Q: How does an antibody grip a site made mostly of polar loops, with exposed glutamates and little hydrophobic surface? That is the problem posed by this DUF2969 family protein from an unclassified Streptococcus.

Target: MTKQEALEIIKNENLKVNWFNSHPVEENEMVIEQKEEFYNVYGTDERAAILGIVETFNSLSEALENLIYRARL

Starting Fv: VH: EVQLVESGGGVVQPGRSLRLSCAASEFTFSDYTMHWVRQAPGKGLEWVALIYSDGSRKYYADSVKGRFTISRDNSKNTLYLQMNSLRAEDTAVYYCARDNSDDKWRPGHMDVWGQGTTVTVSS VL: EIVMTQSPAFMSATPGDKVNISCKASQDVHKFVNWYQQKPGEAAIFIIQEASTLAPGISPRFSGSGYGTDFTLTINNIESEDAAYYFCLQIYSAFMTFGGGTKVEIK

This is the structural model for those sequences.
């Protein structure tokens, strides 16, 4: 999955996503961010705290697929 | 010069309400995210709340959520803080602060502060 | 909430000293920490943006560093006018939090 494909899905399905720290971490959203050569994906609760686990990927494509899958849930 | 002037502070008993106002001048108030920050006597700074330029989003510290309401009237260039169910621990100087929206940074870039208004909550 | 822990709470310095103030976050906040200066009886002044960027009009004697959980404000060649409280603020979350502050005195 490319960045462009993911952004189109996010827009078309109105998914609540924090795209690479484009805004402060907010309540009830999926977060994707880059740390060095890795990508982190996690969800947040109503106080913007980490909900569940932080998943880490070497591959941007895999991170984006995980992000979209979890944002749809 | 860009100015923020707080008013509405005073001495009140616990359980009562106050409404603080912050009058803005010399800038386009409707373009900026605004904050309230407080400081208890002899203590550090505590972020209280923010409101986005169009009023679309509001965020509160846990210590005030459910009791305080931030609001703004862009036609009057005025920021408000409605403080209900006041407690002794709400005793502080309350500052309003402008967030710099021109740099497209996330909130927390409080570049202009007022002189503050004092709220004392005591029996 | 994200807790910001500053150390030391108090320090004394001599003019010309290099001073380091620590701020530690309870979780990874990337570079999203700002620094503020507050002189006695005054409102705060914004000094460092996003860990390391000097705010406009602030002396280059101030610098910031850090990423993740550990952040440092450095004051080089400290002067008597630098006597103040210093606060870090995490801006990673929309629910932002200040550190407890560090009081710097100049002998």
């Amino acid at each position: 999955m490319t960045k462009q494909e993911a952004l189109e899905i996010i827009k078309n399905e109105n998914l609540k996503v924090n795209w690479f720290n484009s805004h402060p971490v907010e309540e009830n959203e999926m977060v994707i961010e880059q740390k060095e050569e890795f990508y982190n994906v996690y969800g947040t609760d109503e106080r913007a705290a980490i909900l569940g686990i932080v998943e880490t990927f070497n591959s941007l494509s895999e991170a984006l697929e995980n992000l979209i899958y979890r944002a749809r849930l | 010069e860009v100015q923020l002037v707080e008013s509405g502070g005073g001495v009140v008993q616990p359980g009562r309400s106050l409404r603080l106002s912050c009058a803005a001048s010399e800038f386009t108030f409707s373009d900026y995210t605004m904050h309230w920050v407080r400081q208890a006597p002899g203590k550090g700074l505590e972020w209280v709340a923010l409101i986005y330029s169009d009023g679309s989003r509001k965020y509160y510290a846990d210590s005030v959520k459910g009791r305080f309401t931030i609001s703004r009237d862009n036609s009057k260039n005025t920021l408000y803080l409605q403080m209900n169910s006041l407690r002794a621990e709400d005793t502080a100087v309350y500052y309003c602060a402008r967030d710099n929206s021109d740099d497209k940074w996330r909130p927390g870039h409080m570049d202009v502060w007022g002189q503050g208004t004092t709220v004392t909550v005591s029996s | 909430e994200i807790v910001m822990t500053q150390s030391p709470a108090f320090m004394s310095a001599t003019p010309g000293d290099k001073v380091n103030i620590s701020c530690k976050a309870s979780q990874d906040v990337h570079k999203f920490v700002n620094w503020y200066q507050q002189k006695p009886g005054e409102a705060a002044i914004f000094i460092i943006q996003e860990a390391s960027t000097l705010a406009p009009g602030i002396s280059p004697r101030f610098s910031g560093s850090g990423y993740g959980t550990d952040f440092t404000l450095t004051i080089n060649n400290i002067e008597s006018e630098d006597a103040a409280y210093y606060f870090c603020l995490q801006i990673y979350s929309a629910f932002m939090t200040f550190g407890g502050g560090t009081k710097v005195e100049i002998k």

A: Such a site offers charges to pair and backbone to hydrogen-bond. Numbering sequentially along each chain, it spans the target's Asn21 to Glu27 loop, Arg47 and Ala48, and strand residues including Glu33, Lys35 and Tyr42. All structures and outcomes here are computed, with no experiment behind them.

Q: Any binding penalty from VH Y52F and R106V with VL F32W and I91L?

A: Yes, a large predicted one, with no reliable pose. VH Arg106 in CDR-H3 normally hydrogen-bonds to the target's His23 backbone and rests against Pro24. Valine cannot make that side-chain bond, though the other mutations may share the blame.

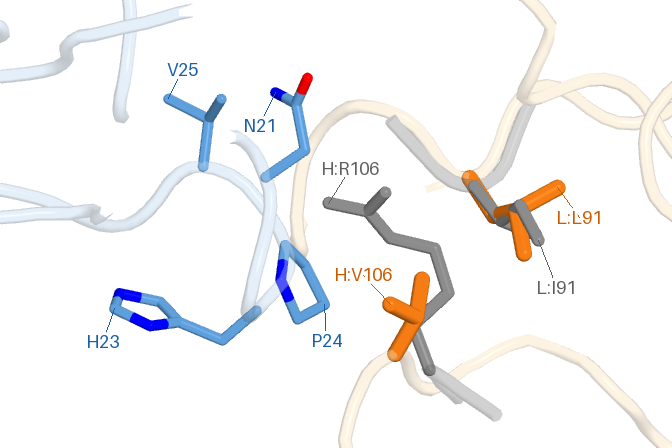
VH R106V and VL I91L overlaid on the earlier pose near target His23 and Pro24, with old side chains gray, new ones orange and target residues blue. Each close-up shows one of several predicted models, with close polar atoms joined by dashes; only those that persist from model to model count as bonds in the text.

Q: Verdict on VL H30N?

A: Beneficial, by prediction, and it becomes the incumbent. In CDR-L1, histidine lies against the target's Glu33 and hydrogen-bonds to it, whereas asparagine only grazes Asn21 and Lys35. Those contacts don't explain the gain.

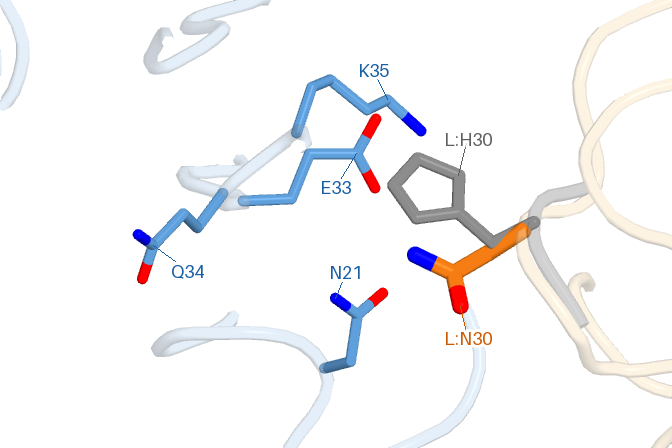
VL H30N near target Asn21, Glu33 and Lys35.

Q: How do VH R106M and P107I with VL F32Y and Y92I look?

A: Very poor; predicted binding collapses. In the incumbent, VL Tyr92 in CDR-L3 pairs backbones with the target's Val25 and hydrogen-bonds to Glu33 and Tyr42. Isoleucine lacks its hydroxyl, and the VH mutations replace the residues resting on target Pro24, so several losses may combine.

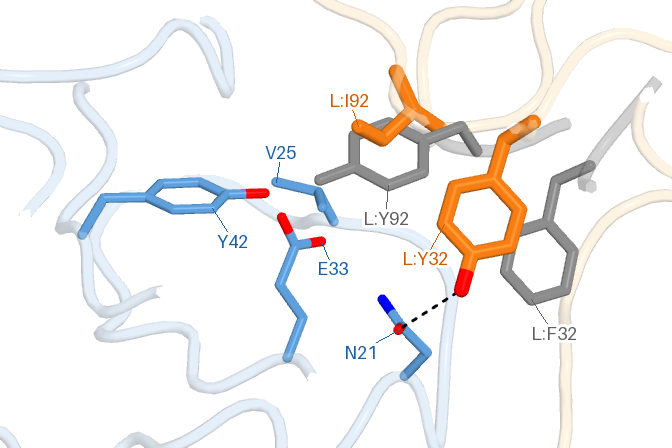
VL Y92I and F32Y near target Asn21, Val25, Glu33 and Tyr42.

Q: Are VH R57N and Y59N with VL F95Y harmful or helpful?

A: Very harmful, the prediction says, leaving no credible complex. VH Arg57 in CDR-H2 forms salt bridges with the target's Glu26 and Glu27, and VH Tyr59 lies against both. Short, neutral asparagines may leave those acids poorly partnered.

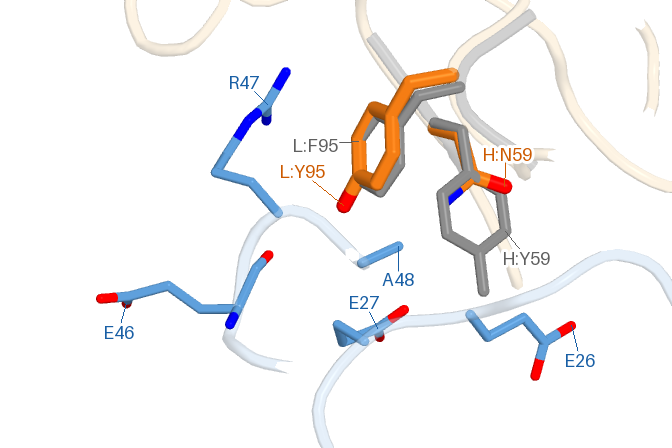
VL F95Y and VH Y59N overlaid on the earlier pose near target Glu26, Glu27 and Arg47.

Q: True or false: with VL F95W, the binder falls behind the incumbent.

A: True, it is expected to bind less well. Phenylalanine at this CDR-L3 position sits against the target's Arg47 and Ala48. Tryptophan keeps both and reaches Glu27, perhaps crowding the acid without giving it a hydrogen bond.

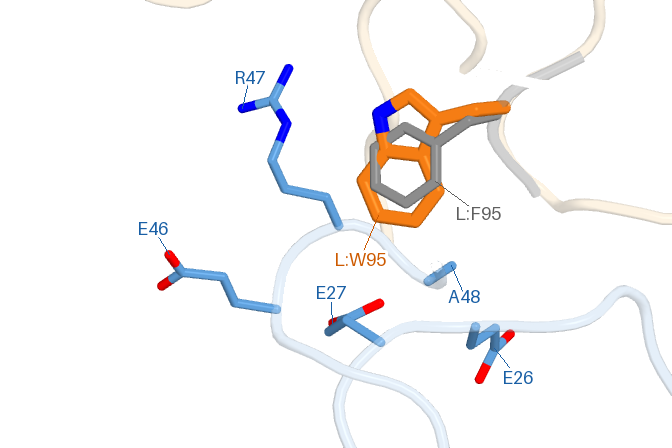
VL F95W near target Glu27, Arg47 and Ala48.

Q: Any binding penalty from VH W105P with VL Y92M, S93Y and F95V?

A: Yes, a severe one in the prediction, which finds no dependable pose. CDR-L3 loses the rings that meet target Val25 and Ala48, while a bulky tyrosine replaces the small VL Ser93. The loop may no longer fit.

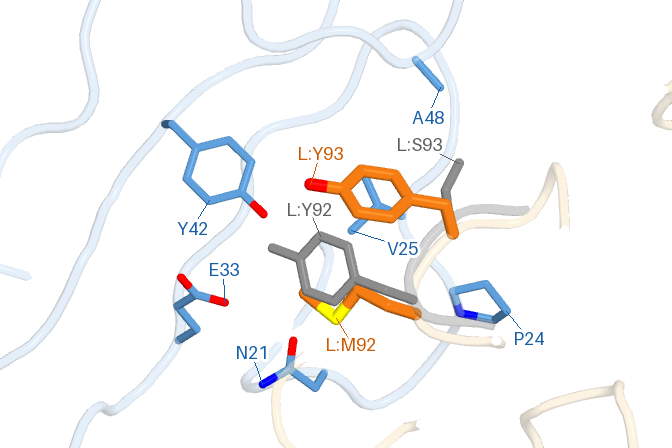
VL Y92M and S93Y near target Pro24, Val25, Glu33 and Tyr42.

Q: Verdict on VH Y59H with VL I91F and Y92M?

A: Strongly detrimental as modelled, with the pose unresolved. Methionine cannot reproduce the hydroxyl bonds from VL Tyr92 to the target's Glu33 and Tyr42. That is a plausible cause, but the other mutations aren't cleared.

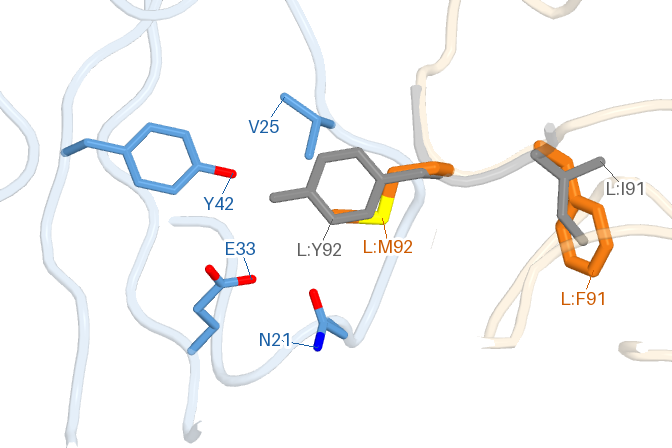
VL Y92M and I91F near target Val25, Glu33 and Tyr42.

Q: How does VL F95Y look by itself?

A: Unremarkable, with predicted binding about unchanged, so the incumbent stays. The ring keeps target Ala48, gives up Arg47 and gains a hydrogen bond to Glu27. VH Tyr59 loses its own bond to that glutamate, suggesting an even trade.

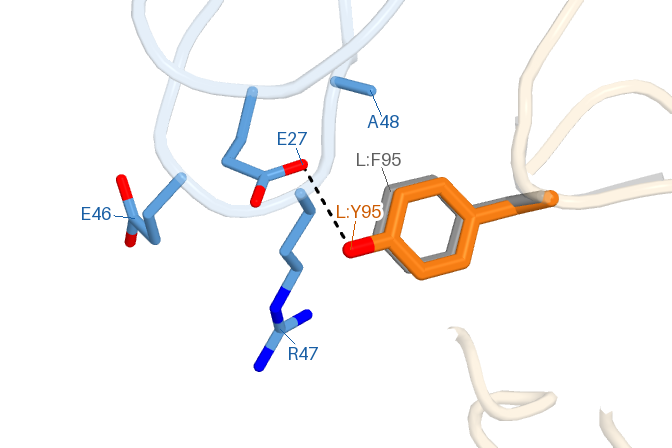
VL F95Y near target Glu27, Arg47 and Ala48.

Q: Are VH P107R with VL Y92R and F95M harmful or helpful?

A: Predicted to be very harmful, with no trustworthy pose. Arginines might seem suited to an acidic site, but these replace rings that rest on the target's Pro24 and Val25. Charge probably cannot substitute for that fit.

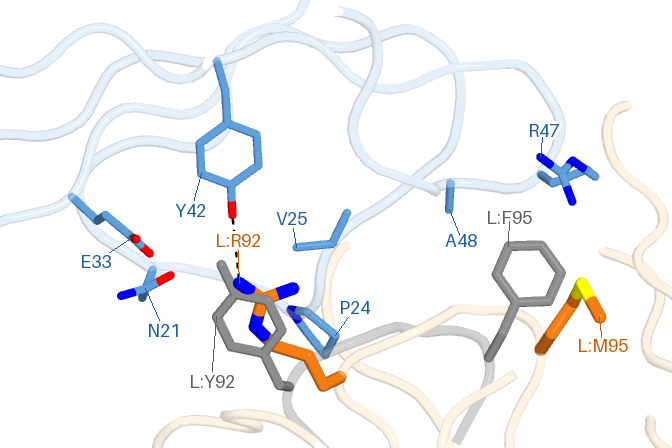
VL Y92R and F95M near target Val25, Glu33, Tyr42 and Ala48.

Q: True or false: with VH R57Y and VL Y92W and S93I, the binder no longer matches the incumbent.

A: True, predicted binding is far weaker and the pose uncertain. Tyrosine cannot form the salt bridges from VH Arg57 to target Glu26 and Glu27, and the larger VL side chains may crowd Val25.

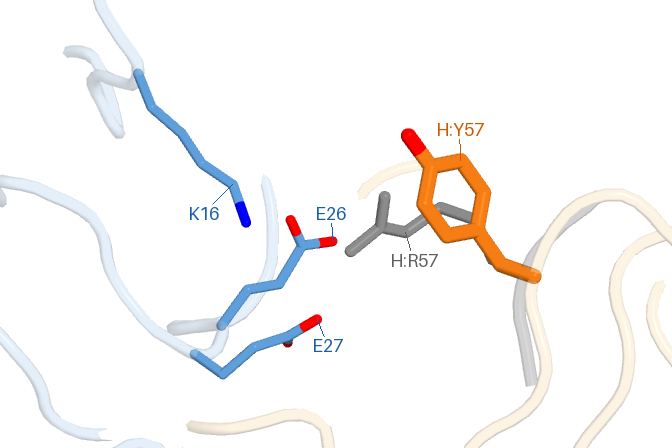
VH R57Y overlaid on the earlier pose near target Lys16, Glu26 and Glu27.

Q: Any binding penalty from VH R57E and R106F with VL F95L?

A: Yes, a heavy one is predicted, and no convincing pose emerges. Glutamate at VH 57 would face the target's Glu26 and Glu27 with like charge. Phenylalanine also cannot replace the bonds from VH Arg106 to the target backbone at Asn21 and His23.

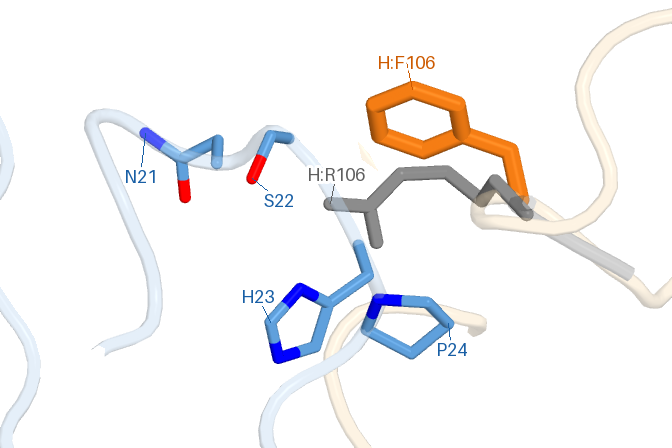
VH R106F overlaid on the earlier pose near target Asn21, His23 and Pro24.

Q: Verdict on VH Y59E with VL D28F, S93Y and A94P?

A: Highly detrimental in the model, which cannot place the binder reliably. VL Asp28 in CDR-L1 can no longer pair with target Lys35, and another acid would approach Glu27. Proline also lacks an amide hydrogen, which may break the backbone bond between VL 94 and target Val25.

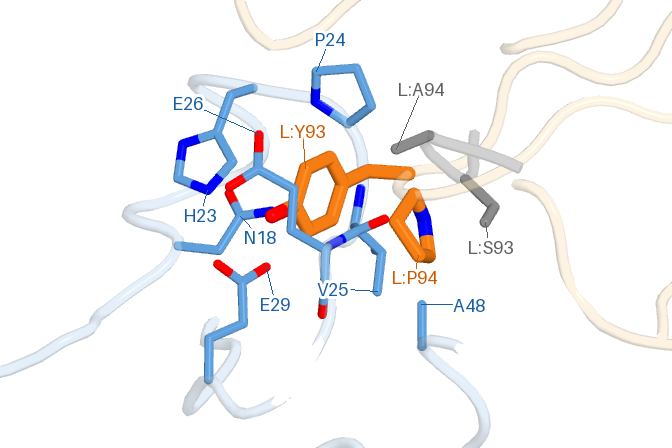
VL S93Y and A94P overlaid on the earlier pose near target Pro24, Val25 and Glu26.

Q: How do VH Y59N and W105A with VL F95Y look?

A: Very promising: predicted binding improves greatly, making this the incumbent. VL Tyr95 hydrogen-bonds to target Glu27 and touches Ala48, while neither new VH residue makes steady contact. VL Ala94 now meets Glu26, though VH Arg106 loses its bond to His23.

F95Y alone is neutral, so shrinking the VH side chains may let the loops settle better. Y59N and F95Y fare badly alongside R57N, which suggests that keeping VH Arg57, adding W105A, or both make the difference.

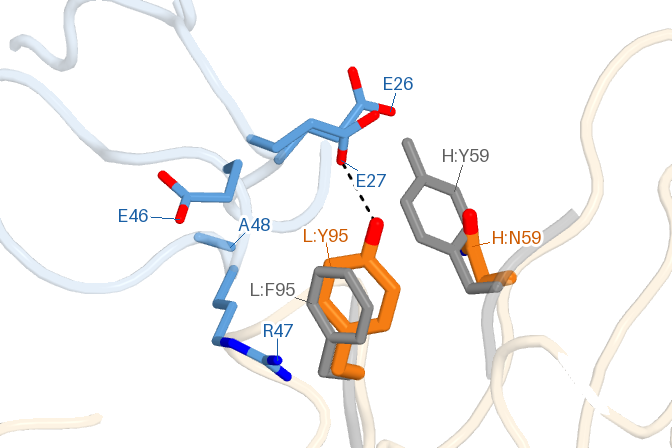
VL F95Y and VH Y59N near target Glu26, Glu27 and Ala48.

Q: Are VH D31S, A105R and P107I with VL Y92F harmful or helpful?

A: Very harmful, by prediction, with no settled pose. Phenylalanine keeps the ring of VL Tyr92 but drops the hydroxyl serving target Glu33 and Tyr42. Replacing VH Pro107 beside target Pro24, or restoring bulk at VH 105, could matter too.

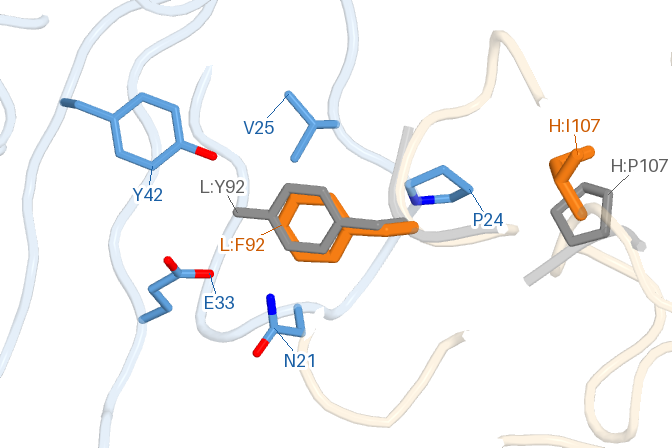
VL Y92F and VH P107I overlaid on the earlier pose near target Pro24, Glu33 and Tyr42.

Q: True or false: with VL N30Y, F32W and Y95E, the binder trails the incumbent.

A: True, it is expected to bind far worse, and its placement is unreliable. Glutamate would likely repel the target's Glu27, which VL Tyr95 hydrogen-bonds. The larger CDR-L1 rings may also crowd target Asn21, where VL Phe32 rests.

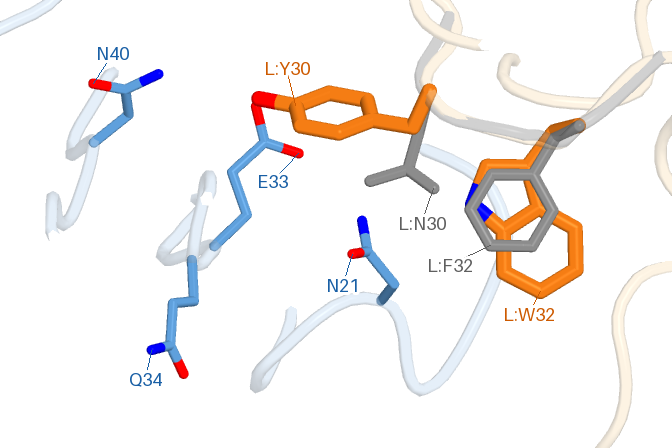
VL N30Y and F32W overlaid on the earlier pose near target Asn21, Glu33 and Gln34.

Q: Any binding penalty from VH Y32H, T33N and D102E with VL I91T?

A: None; it's a predicted bonus, and this variant becomes the incumbent. The VH positions, in CDR-H1 and CDR-H3, have no steady target contact before or after, and VL 91 still just brushes Pro24. However, VH Arg106 regains its bond to the target's His23 backbone and lies against that residue, so the group may act indirectly by positioning CDR-H3.

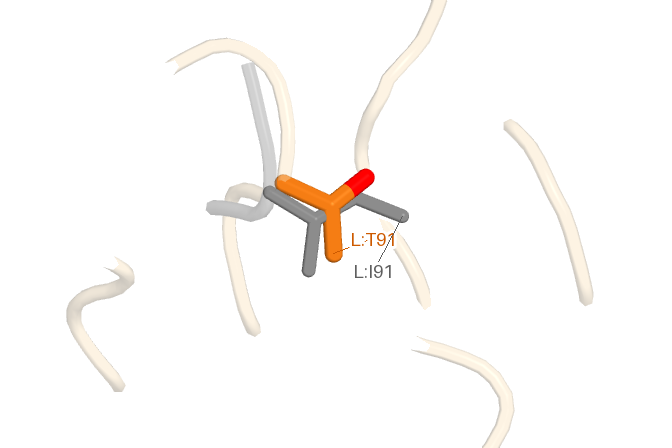
VL I91T, with no target residue close enough to be drawn.

Q: Verdict on VL S93A?

A: Detrimental in the prediction, so the incumbent stays. Serine and alanine both only skim the target's Pro24 and Val25, leaving the loss unexplained by contacts. The hydroxyl may help shape CDR-L3.

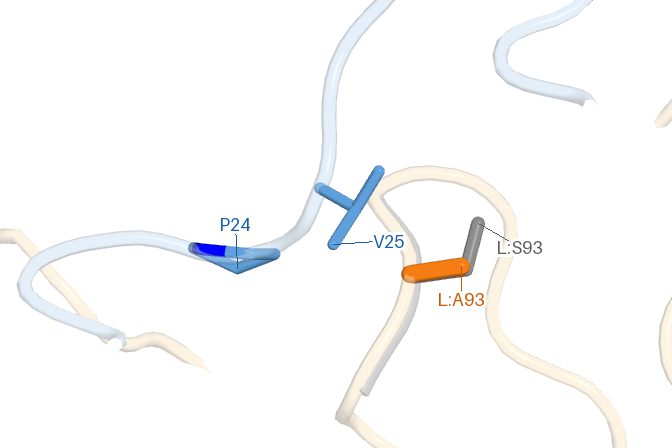
VL S93A near target Pro24 and Val25.

Q: Which design is best overall?

A: The one carrying VH Y32H, T33N, Y59N, D102E and W105A with VL H30N, I91T and F95Y. It has a confidently modelled interface and is predicted to bind far better than the start.

Final Fv: VH: EVQLVESGGGVVQPGRSLRLSCAASEFTFSDHNMHWVRQAPGKGLEWVALIYSDGSRKNYADSVKGRFTISRDNSKNTLYLQMNSLRAEDTAVYYCARDNSEDKARPGHMDVWGQGTTVTVSS VL: EIVMTQSPAFMSATPGDKVNISCKASQDVNKFVNWYQQKPGEAAIFIIQEASTLAPGISPRFSGSGYGTDFTLTINNIESEDAAYYFCLQTYSAYMTFGGGTKVEIK

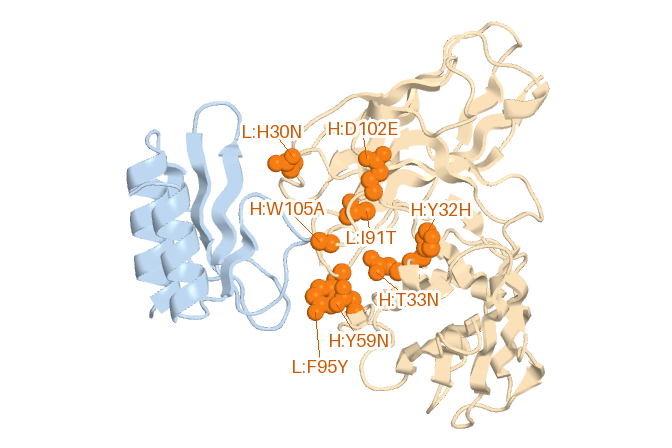
The final complex, target pale blue and binder pale orange, with side chains that differ from the start as orange spheres.

Q: What does this target want from a binder?

A: The predictions favor a CDR-L3 that pairs backbones with target Val25 through VL Tyr92 and Ala94, with serine between them. They favor tyrosine hydroxyls at VL 92, for target Glu33 and Tyr42, and at VL 95, for Glu27, the latter alongside small residues at VH 59 and 105.

Arginine suits VH 57, facing the target's Glu26 and Glu27, and VH 106, bonding to its loop backbone. VH Pro107 rests on target Pro24, VL Phe32 on Asn21, and VL Asp28 pairs with Lys35. Support for keeping these comes from contacts and combined mutations, so their individual weights are uncertain.

The predictions disfavor tryptophan at VL 95, alanine at VL 93, and combinations that put acids opposite target Glu27 or replace VL Tyr92 or either arginine. The modelled gains come from preserving that core while trimming or adjusting the side chains around it.